User: How can a small helical binder grip a mostly helical surface where aromatic and aliphatic side chains lie among amides and arginines? It has to cover the greasy groups without leaving the polar ones short of partners. The target is the CRISPR type III-B/RAMP module-associated protein Cmr5 from Nostocales, or possibly one domain of it.

Target sequence: MTNWEEQQKEFKIQKGIRDAEDDLVIAIEERLNNQKSYGKLEDSQYRNLMHVADTTGSIAVIKNFLRYQLGRDKKWGEGKESLAEKIIDDIDDKLKQKALEIIEKSGCNETEKIEKIKPVWLELTRRYLSYGSRHLKYLNPSKSTSPSKTN

Starting minibinder: SPEEGLTMSQLLNNFFAYGMAIAALLKRLGNPELKARHKAVADHWDEIGDPTLEQLRDFVRQMREIAEELEAEAAAQ

This is the structural model for those sequences.
Amino acid sequence: MTNWEEQQKEFKIQKGIRDAEDDLVIAIEERLNNQKSYGKLEDSQYRNLMHVADTTGSIAVIKNFLRYQLGRDKKWGEGKESLAEKIIDDIDDKLKQKALEIIEKSGCNETEKIEKIKPVWLELTRRYLSYGSRHLKYLNPSKSTSPSKTN
Amino acid sequence: SPEEGLTMSQLLNNFFAYGMAIAALLKRLGNPELKARHKAVADHWDEIGDPTLEQLRDFVRQMREIAEELEAEAAAQ
């Protein structure tokens, strides 16, 4: 019975994450579509964010990476309205709220909610960012032609 | 060297961890020479975009050396 209840909670959480996919795609595409909020951001620079997101267990590290890049140059934008800051805003607001909503619907008790919120929030963040990689490539079409094609 | 034998994933983690630590130390200490060296490594990384394993080891080594010099300066204060 207890093991069955845990399996049901996990199934609901995974379903909630899958059901959120459209919202995640819309959110990151809206940020990238605002091209005035950033500079000449290359696909490879976005993939660096993906590498950090995929290899850390910490949303704080993901946000610190974005702040580091924002402080280096203007490719991620400048100031409060920058792409980097708007992504941080989505992580802290939209994605966190979606994680809370998923957990509330899962049947978790208060102790389980505390334990499970961060993994769900991190998974939503990883998915959200991953959709941005494909969208940025769409916004920067012919940029994928590499110097190696001149050989 | 500490970078030999590390996976691509471990090297990527180290590169950005050193970068973030370097930025924090430079904000406290200033050091224009090390700031310029850090900028040069990071700019070169950005130009390449998708480094080979050997290139990534070299980038991580350069970042580690900058971080170690900044840590030594911090400890001397």
């Amino acid at each position: 019975m207890t093991n069955w209840e845990e399996q049901q909670k996990e199934f609901k959480i995974q379903k909630g994450i899958r059901d959120a996919e459209d919202d995640l795609v819309i959110a990151i595409e809206e940020r990238l579509n605002n091209q005035k909020s950033y500079g000449k951001l290359e696909d490879s620079q976005y993939r660096n964010l993906m590498h950090v997101a995929d290899t850390t267990g910490s949303i704080a590290v993901i946000k610190n990476f974005l702040r580091y890049q924002l402080g280096r140059d203007k490719k991620w934008g400048e100031g409060k309205e920058s792409l980097a800051e708007k992504i941080i805003d989505d992580i802290d607001d939209k994605l966190k709220q979606k994680a809370l909503e998923i957990i509330e619907k899962s049947g978790c008790n208060e102790t389980e909610k505390i334990e499970k919120i961060k993994p769900v929030w991190l998974e939503l963040t990883r998915r959200y960012l991953s959709y941005g990689s494909r969208h940025l490539k769409y916004l920067n079409p012919s940029k994928s032609t590499s110097p190696s094609k001149t050989n | 060297s500490p970078e030999e034998g590390l996976t691509m994933s471990q090297l990527l983690n180290n590169f950005f961890a050193y970068g973030m630590a370097i930025a924090a130390l430079l904000k406290r200490l200033g050091n224009p020479e090390l700031k310029a060296r850090h900028k040069a490594v990071a700019d070169h990384w950005d130009e390449i975009g998708d480094p080979t394993l050997e290139q990534l080891r070299d980038f991580v080594r350069q970042m580690r050396e900058i971080a170690e010099e900044l840590e030594a300066e911090a400890a001397a204060q």

Model: That depends on the shape and polarity of each side chain facing the target. All structures here are computed, and each effect on binding is a judgment drawn from a model's assessment of the interface, not a measurement.

User: What does D46N, in the binder's second helix, do?

Model: This variant is predicted to bind more weakly. Binder D46 rests against target Q45 and forms a salt bridge with R72, although it also lies near the target's acidic D73. Asparagine removes both attraction and repulsion, and the binder has no reliable placement, which suggests the attraction matters more.

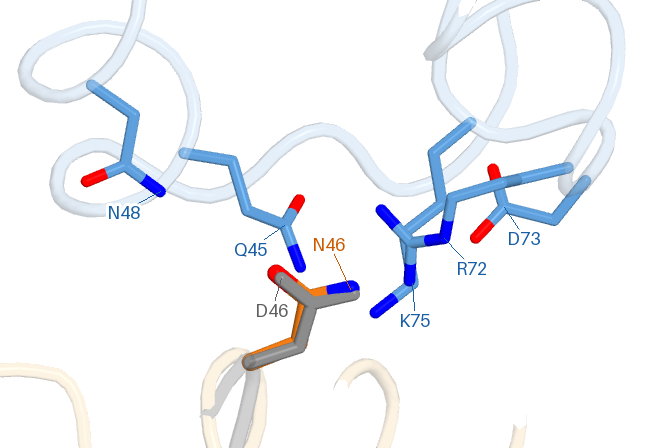
D46N overlaid on the starting pose near target Q45, R72 and D73, with the old side chain gray, the new one orange and target residues blue. In every panel, a dashed line is a polar contact in that particular model; the text counts only contacts that most of the models share.

User: What about N13S and F16L in helix 1, with H38F and W45F in helix 2?

Model: Together they are computed to be unfavorable. Binder N13 and H38 hydrogen-bond to target T55 and Y68, respectively, while binder F16 meets target N48, V52 and F65, and binder W45 also meets N48. The substitutions shrink or remove these contacting groups, but the resulting pose is uncertain and none can be blamed alone.

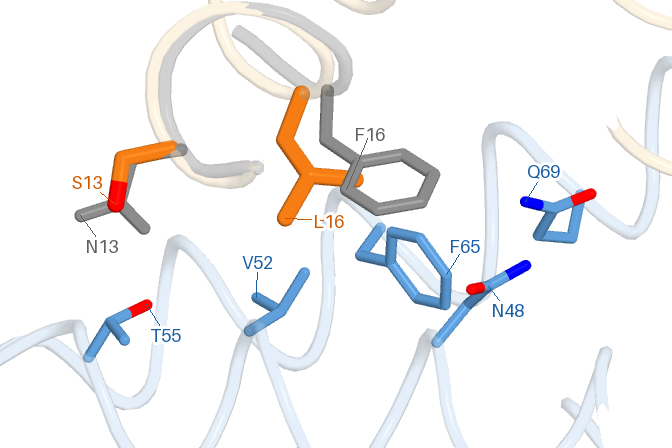
F16L and N13S on the starting pose, with target N48, V52, T55 and F65.

User: And D43E in helix 2?

Model: It is expected to give a weaker binder. Binder D43 forms a salt bridge with target R72. Glutamate keeps the charge and adds a methylene, yet no dependable pose emerges, so negative charge alone seems insufficient here.

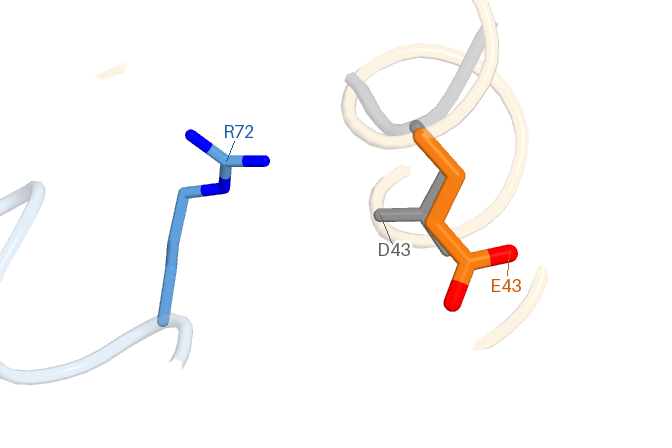
D43E on the starting pose beside target R72.

User: How do S9N, F16L and M20L in helix 1 fare with H38K?

Model: The modelled interface deteriorates. Binder S9 only grazes target T55, but binder M20 lies against target N64 and Y68. The variant also gives up the rings of its own F16 and H38, which may cost packing, though its placement is too doubtful to tell.

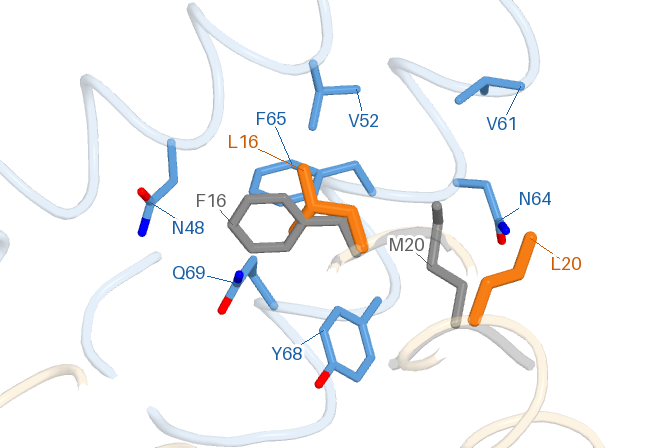
F16L and M20L on the starting pose, with target V52, N64, F65 and Y68.

User: What happens with D46P?

Model: It is predicted to be deleterious. Proline cannot keep the salt bridge to target R72 and may distort the binder's second helix. No clear binding mode remains.

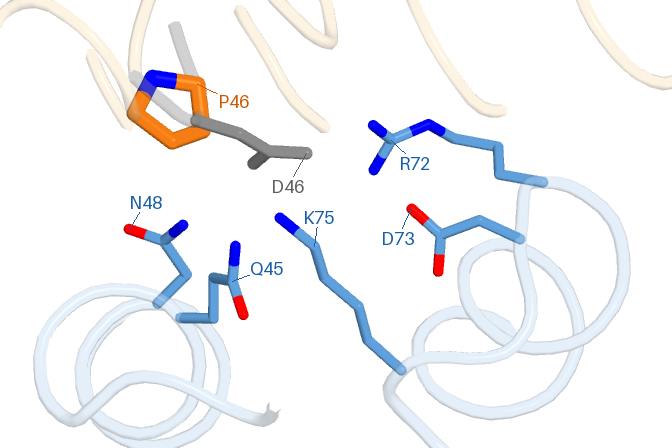
D46P on the starting pose near target Q45, R72 and D73.

User: And D46Y?

Model: Weaker binding is predicted. Tyrosine could in principle stack against target R72, but no trustworthy pose supports that. Like asparagine and proline, it lacks aspartate's charge, a plausible common cause.

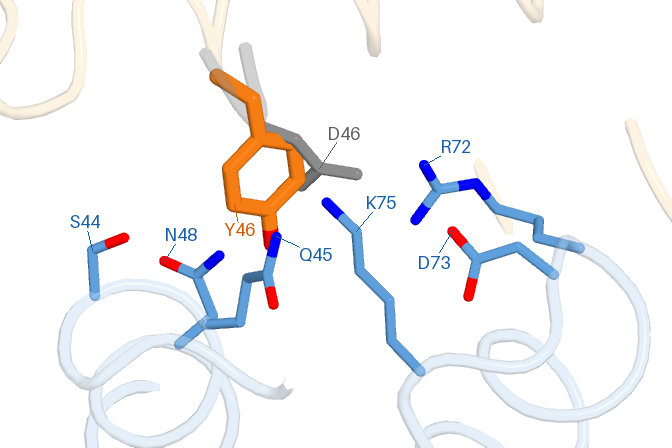
D46Y on the starting pose near target S44, Q45 and R72.

User: What about M20F, with G49R and D50Q in the loop and M63Y in helix 3?

Model: The combination is computed to be unfavorable. Binder G49, D50 and M63 only brush target S44, R47 and Y68, respectively, so M20 is the one well-packed residue replaced. With the new pose unresolved, the contacts do not identify a cause.

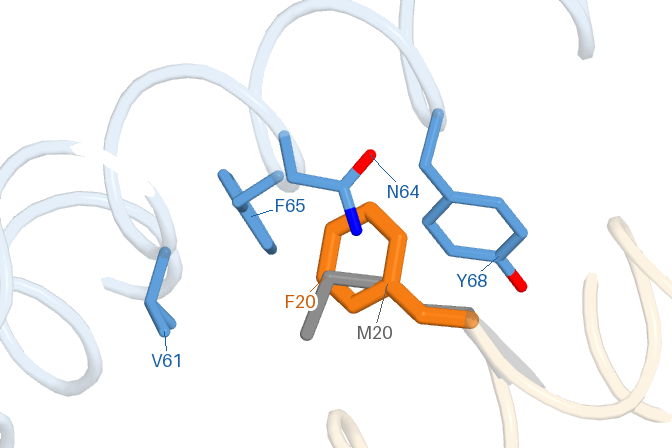
M20F on the starting pose, with target N64 and Y68.

User: Suppose M20T and D50Y come with A42V and W45N in helix 2?

Model: That variant is expected to be a weaker binder. Threonine and asparagine offer less surface where the binder covers target N64, Y68 and N48, and valine suits a helix less well than the alanine lying against target R72. Either could contribute, but the docking is uncertain.

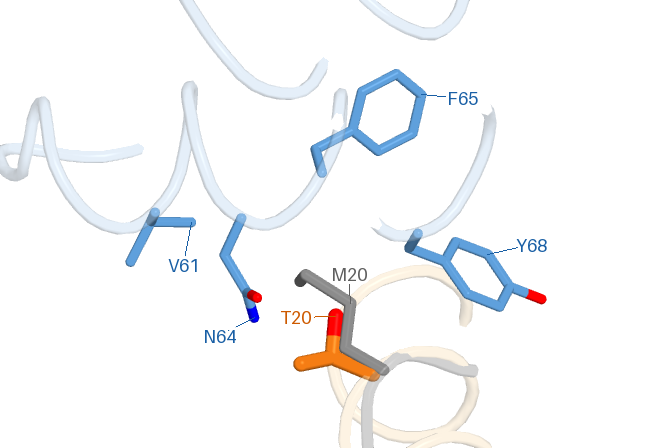
M20T on the starting pose near target N64 and Y68.

User: How about S9A, A42I, D43S and D46Q?

Model: This set is predicted to be deleterious. It removes both binder aspartates that pair with target R72 and enlarges the alanine beside that arginine. The binder finds no settled position, and the individual effects cannot be separated.

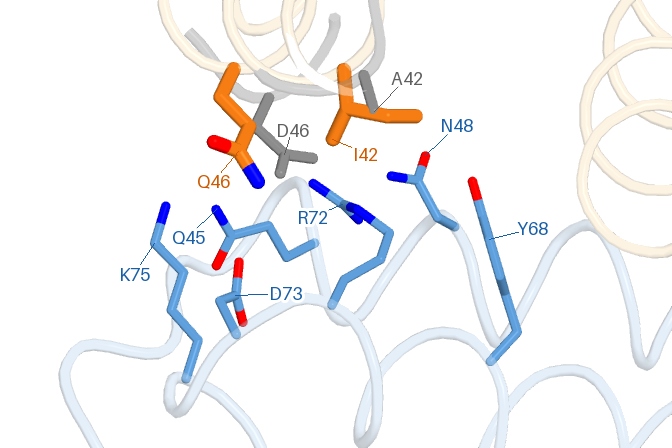
D46Q and A42I on the starting pose, with target Q45, Y68 and R72.

User: And L12Y, F16Q and G19F in helix 1, plus G49A?

Model: The modelled interface deteriorates. Binder L12 originally leans on target H51, while the two glycines skim target Y68 and S44. Added bulk may crowd these spots, and glutamine seems a poor match for target V52 and F65, but no credible pose confirms either idea.

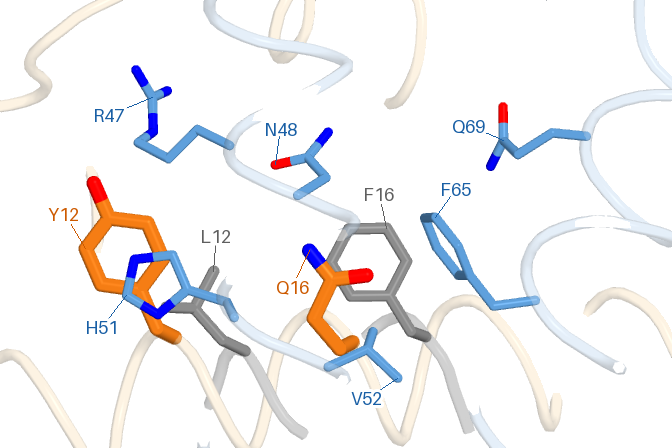
F16Q and L12Y with target N48, H51, V52 and F65.

User: What does D43N do?

Model: It is predicted to bind far more tightly, and this variant replaces the starting sequence as the working design. The salt bridge to target R72 becomes a hydrogen bond, and the pose shifts. Binder M8 now meets target T55, and binder S9 touches and hydrogen-bonds to target T56. Meanwhile, binder L12 and A23 lose their packing against target H51 and Y68. Since glutamate keeps the charge and fares worse, the neutral amide may let the whole binder settle more favorably.

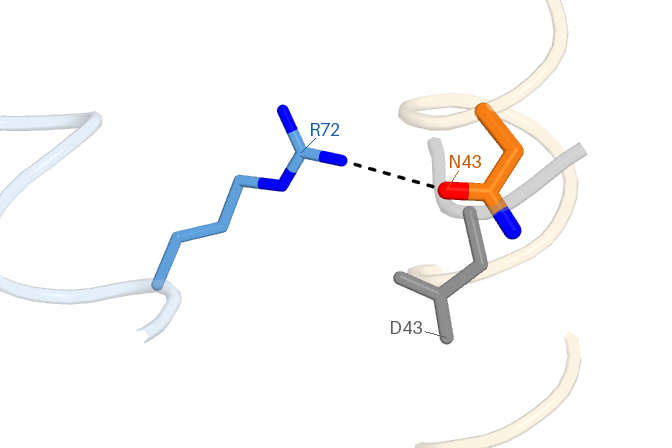
D43N beside target R72.

User: From there, what about F16Y?

Model: Much weaker binding is predicted. In the shifted pose, binder F16 nestles among target V52, V61, N64, F65 and Y68. The tyrosine variant cannot be placed reliably, perhaps because this largely nonpolar pocket has neither room nor a partner for the hydroxyl.

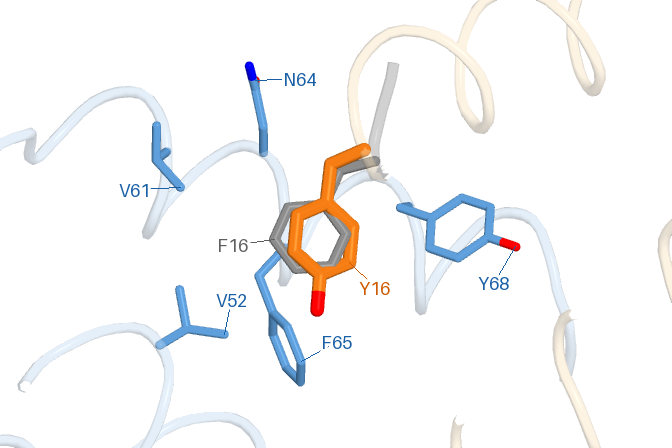
F16Y among target V52, V61, N64, F65 and Y68.

User: And M20R?

Model: The modelled interface improves, so the substitution is carried forward. Like methionine, arginine lies along target R67 and Y68, but it turns the contact with target N64 into a hydrogen bond. Binder W45 also picks up packing against target N48. These gains apparently outweigh placing a positive charge near R67.

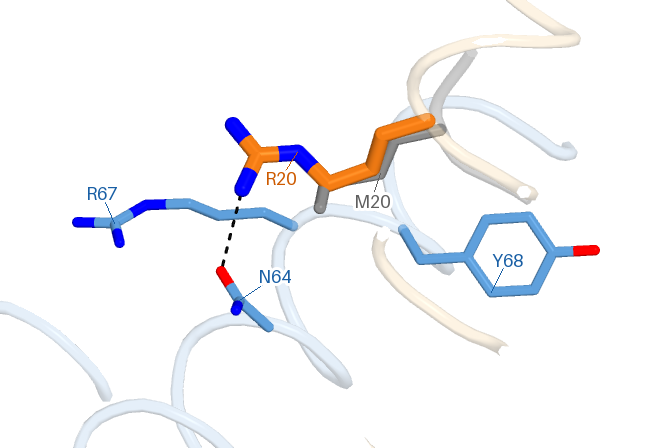
M20R with target N64, R67 and Y68.

User: What follows from R20Y?

Model: It is computed to be strongly unfavorable. Tyrosine still touches target R67 but loses the hydrogen bond to N64 and the packing against Y68. Its rigid ring probably follows this surface less well than an aliphatic chain.

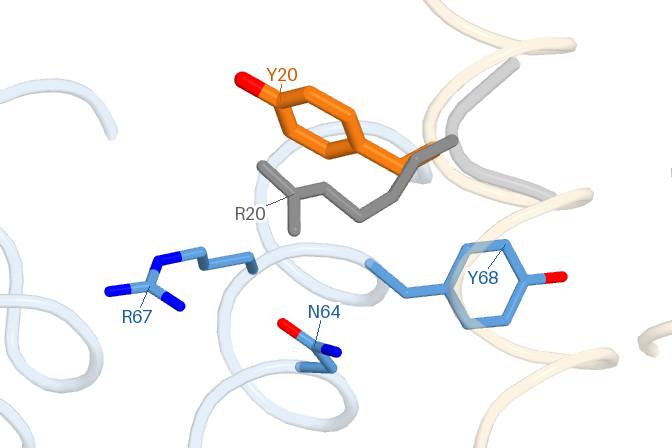
R20Y with target N64, R67 and Y68.

User: How does F15V in helix 1 fare?

Model: The variant is expected to be a far weaker binder. Binder F15 contacts target Y68, and with valine no convincing pose appears. The shorter, branched side chain may fail to reach Y68 or may support the binder's own fold less well.

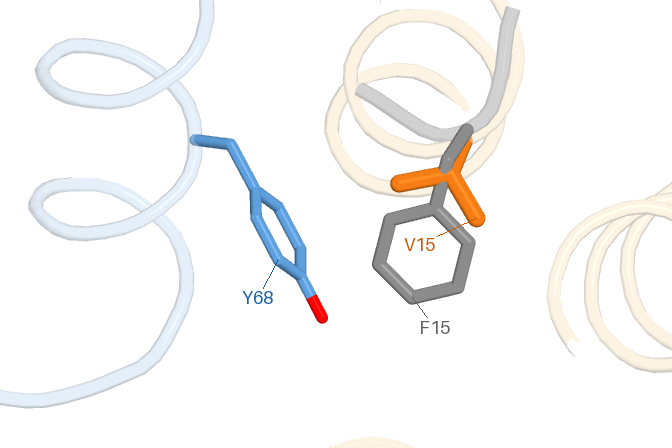
F15V beside target Y68.

User: What about M63F in helix 3?

Model: It is predicted to be beneficial and joins the working design. Methionine scarcely reaches target Y68, whereas phenylalanine packs against it, plausibly because the two rings fit well together. Binder F15 loses its own contact with Y68 in the exchange.

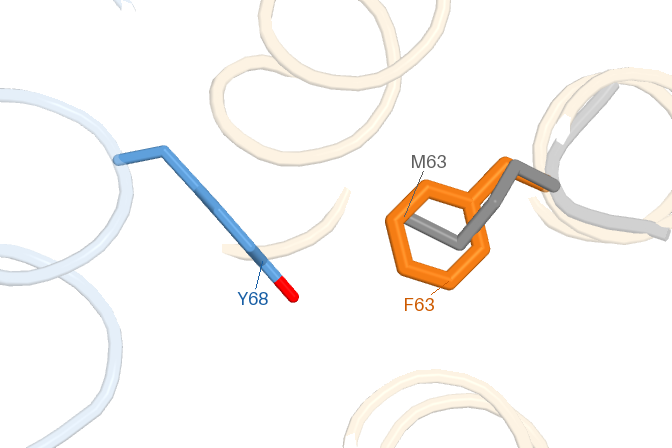
M63F beside target Y68.

User: And A17V, R20I, A21R and A23V, all in helix 1?

Model: Tighter binding is predicted, and all four are kept. Binder I20 retains packing against target R67 and Y68, giving up the hydrogen bond to N64 but also the repulsion from R67. Binder V23 sits against target Y68 and G71, where alanine only skims G71. Binder V17 just reaches target N64, and binder R21 makes no lasting target contact. Better nonpolar coverage is a reasonable explanation, though no substitution is tested alone.

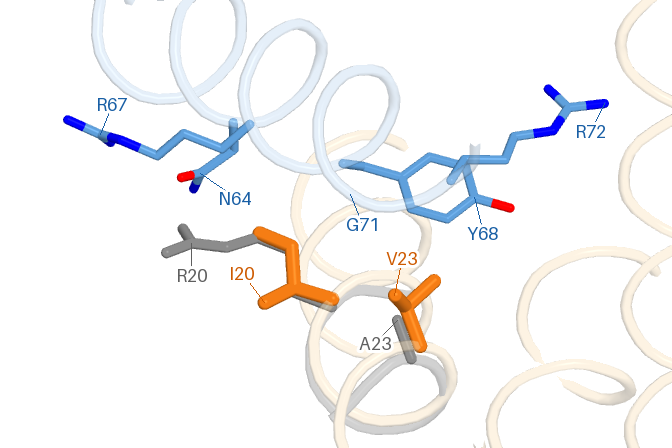
R20I and A23V with target N64, R67, Y68 and G71.

User: What does V23R do?

Model: It is computed to be unfavorable. Arginine keeps valine's contacts with target Y68 and G71, reaches R72, and hydrogen-bonds to the backbone of R67 and Y68. Those added contacts do not explain the result, although confining a flexible, charged side chain near target arginines may carry a cost.

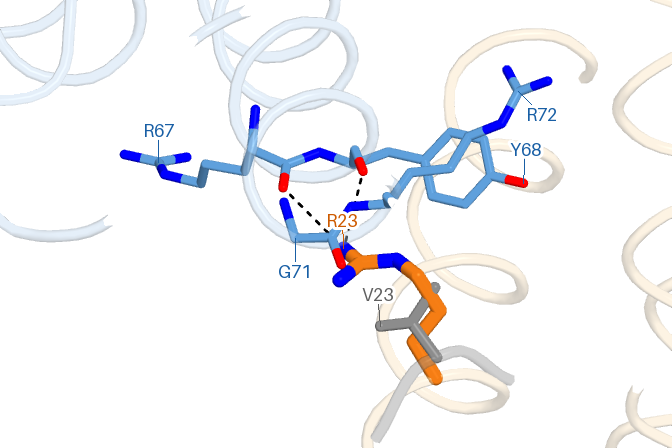
V23R with target R67, Y68, G71 and R72.

User: And F16N?

Model: The modelled interface deteriorates sharply. Asparagine hydrogen-bonds to the backbone of target V61 and still touches N64 and F65, but loses the ring's packing against V52, V61 and Y68. Binder F15 regains contact with target Y68. Neither gain seems to make up for an underfilled pocket.

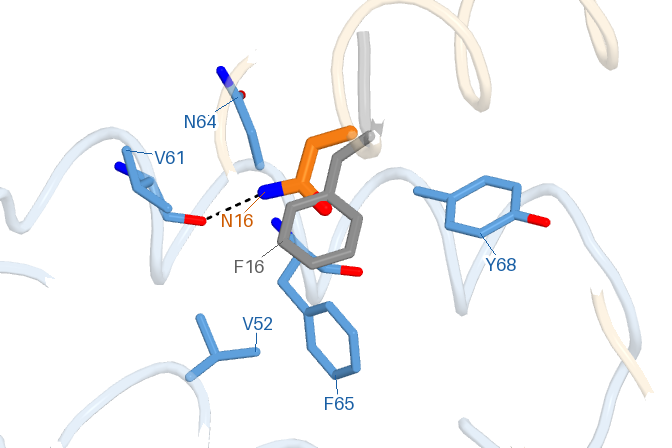
F16N among target V52, V61, N64, F65 and Y68.

User: Which design comes out best overall?

Model: It is the working design carrying A17V, M20I, A21R, A23V, D43N and M63F relative to the start. Its interface is modelled with confidence, and it is expected to be a far stronger binder than the starting design.

Final sequence: SPEEGLTMSQLLNNFFVYGIRIVALLKRLGNPELKARHKAVANHWDEIGDPTLEQLRDFVRQFREIAEELEAEAAAQ

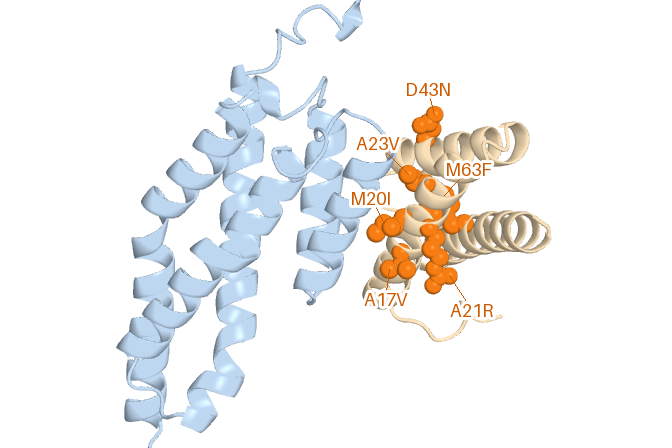
The whole final complex, with the target pale blue, the binder pale orange and side chains that differ from the start as orange spheres.

User: So what does this target want from a binder?

Model: The predictions favor a nonpolar center. Binder F16 fills the pocket formed by target V52, V61, N64, F65 and Y68, with binder W45 alongside on target N48, V52 and F65. Target Y68 is further enclosed by the binder's aliphatic I20 and V23, aromatic F63 and hydrogen-bonding H38.

Around that center, they favor specific polar partners. Target R72 takes a neutral amide from binder N43 and a carboxylate from binder D46. Binder S9, N13 and D50 hydrogen-bond to target T56, N64 and H51, respectively, while binder M8 and L12 cover target T55, though none of these five is tested alone.

In the binder, the predictions argue against tyrosine or asparagine at 16, valine at 15, tyrosine at 20, arginine at 23, an acid at 43 and losing the acid at 46. An added hydrogen bond is no guarantee of improvement, especially when it comes at the expense of the central packing.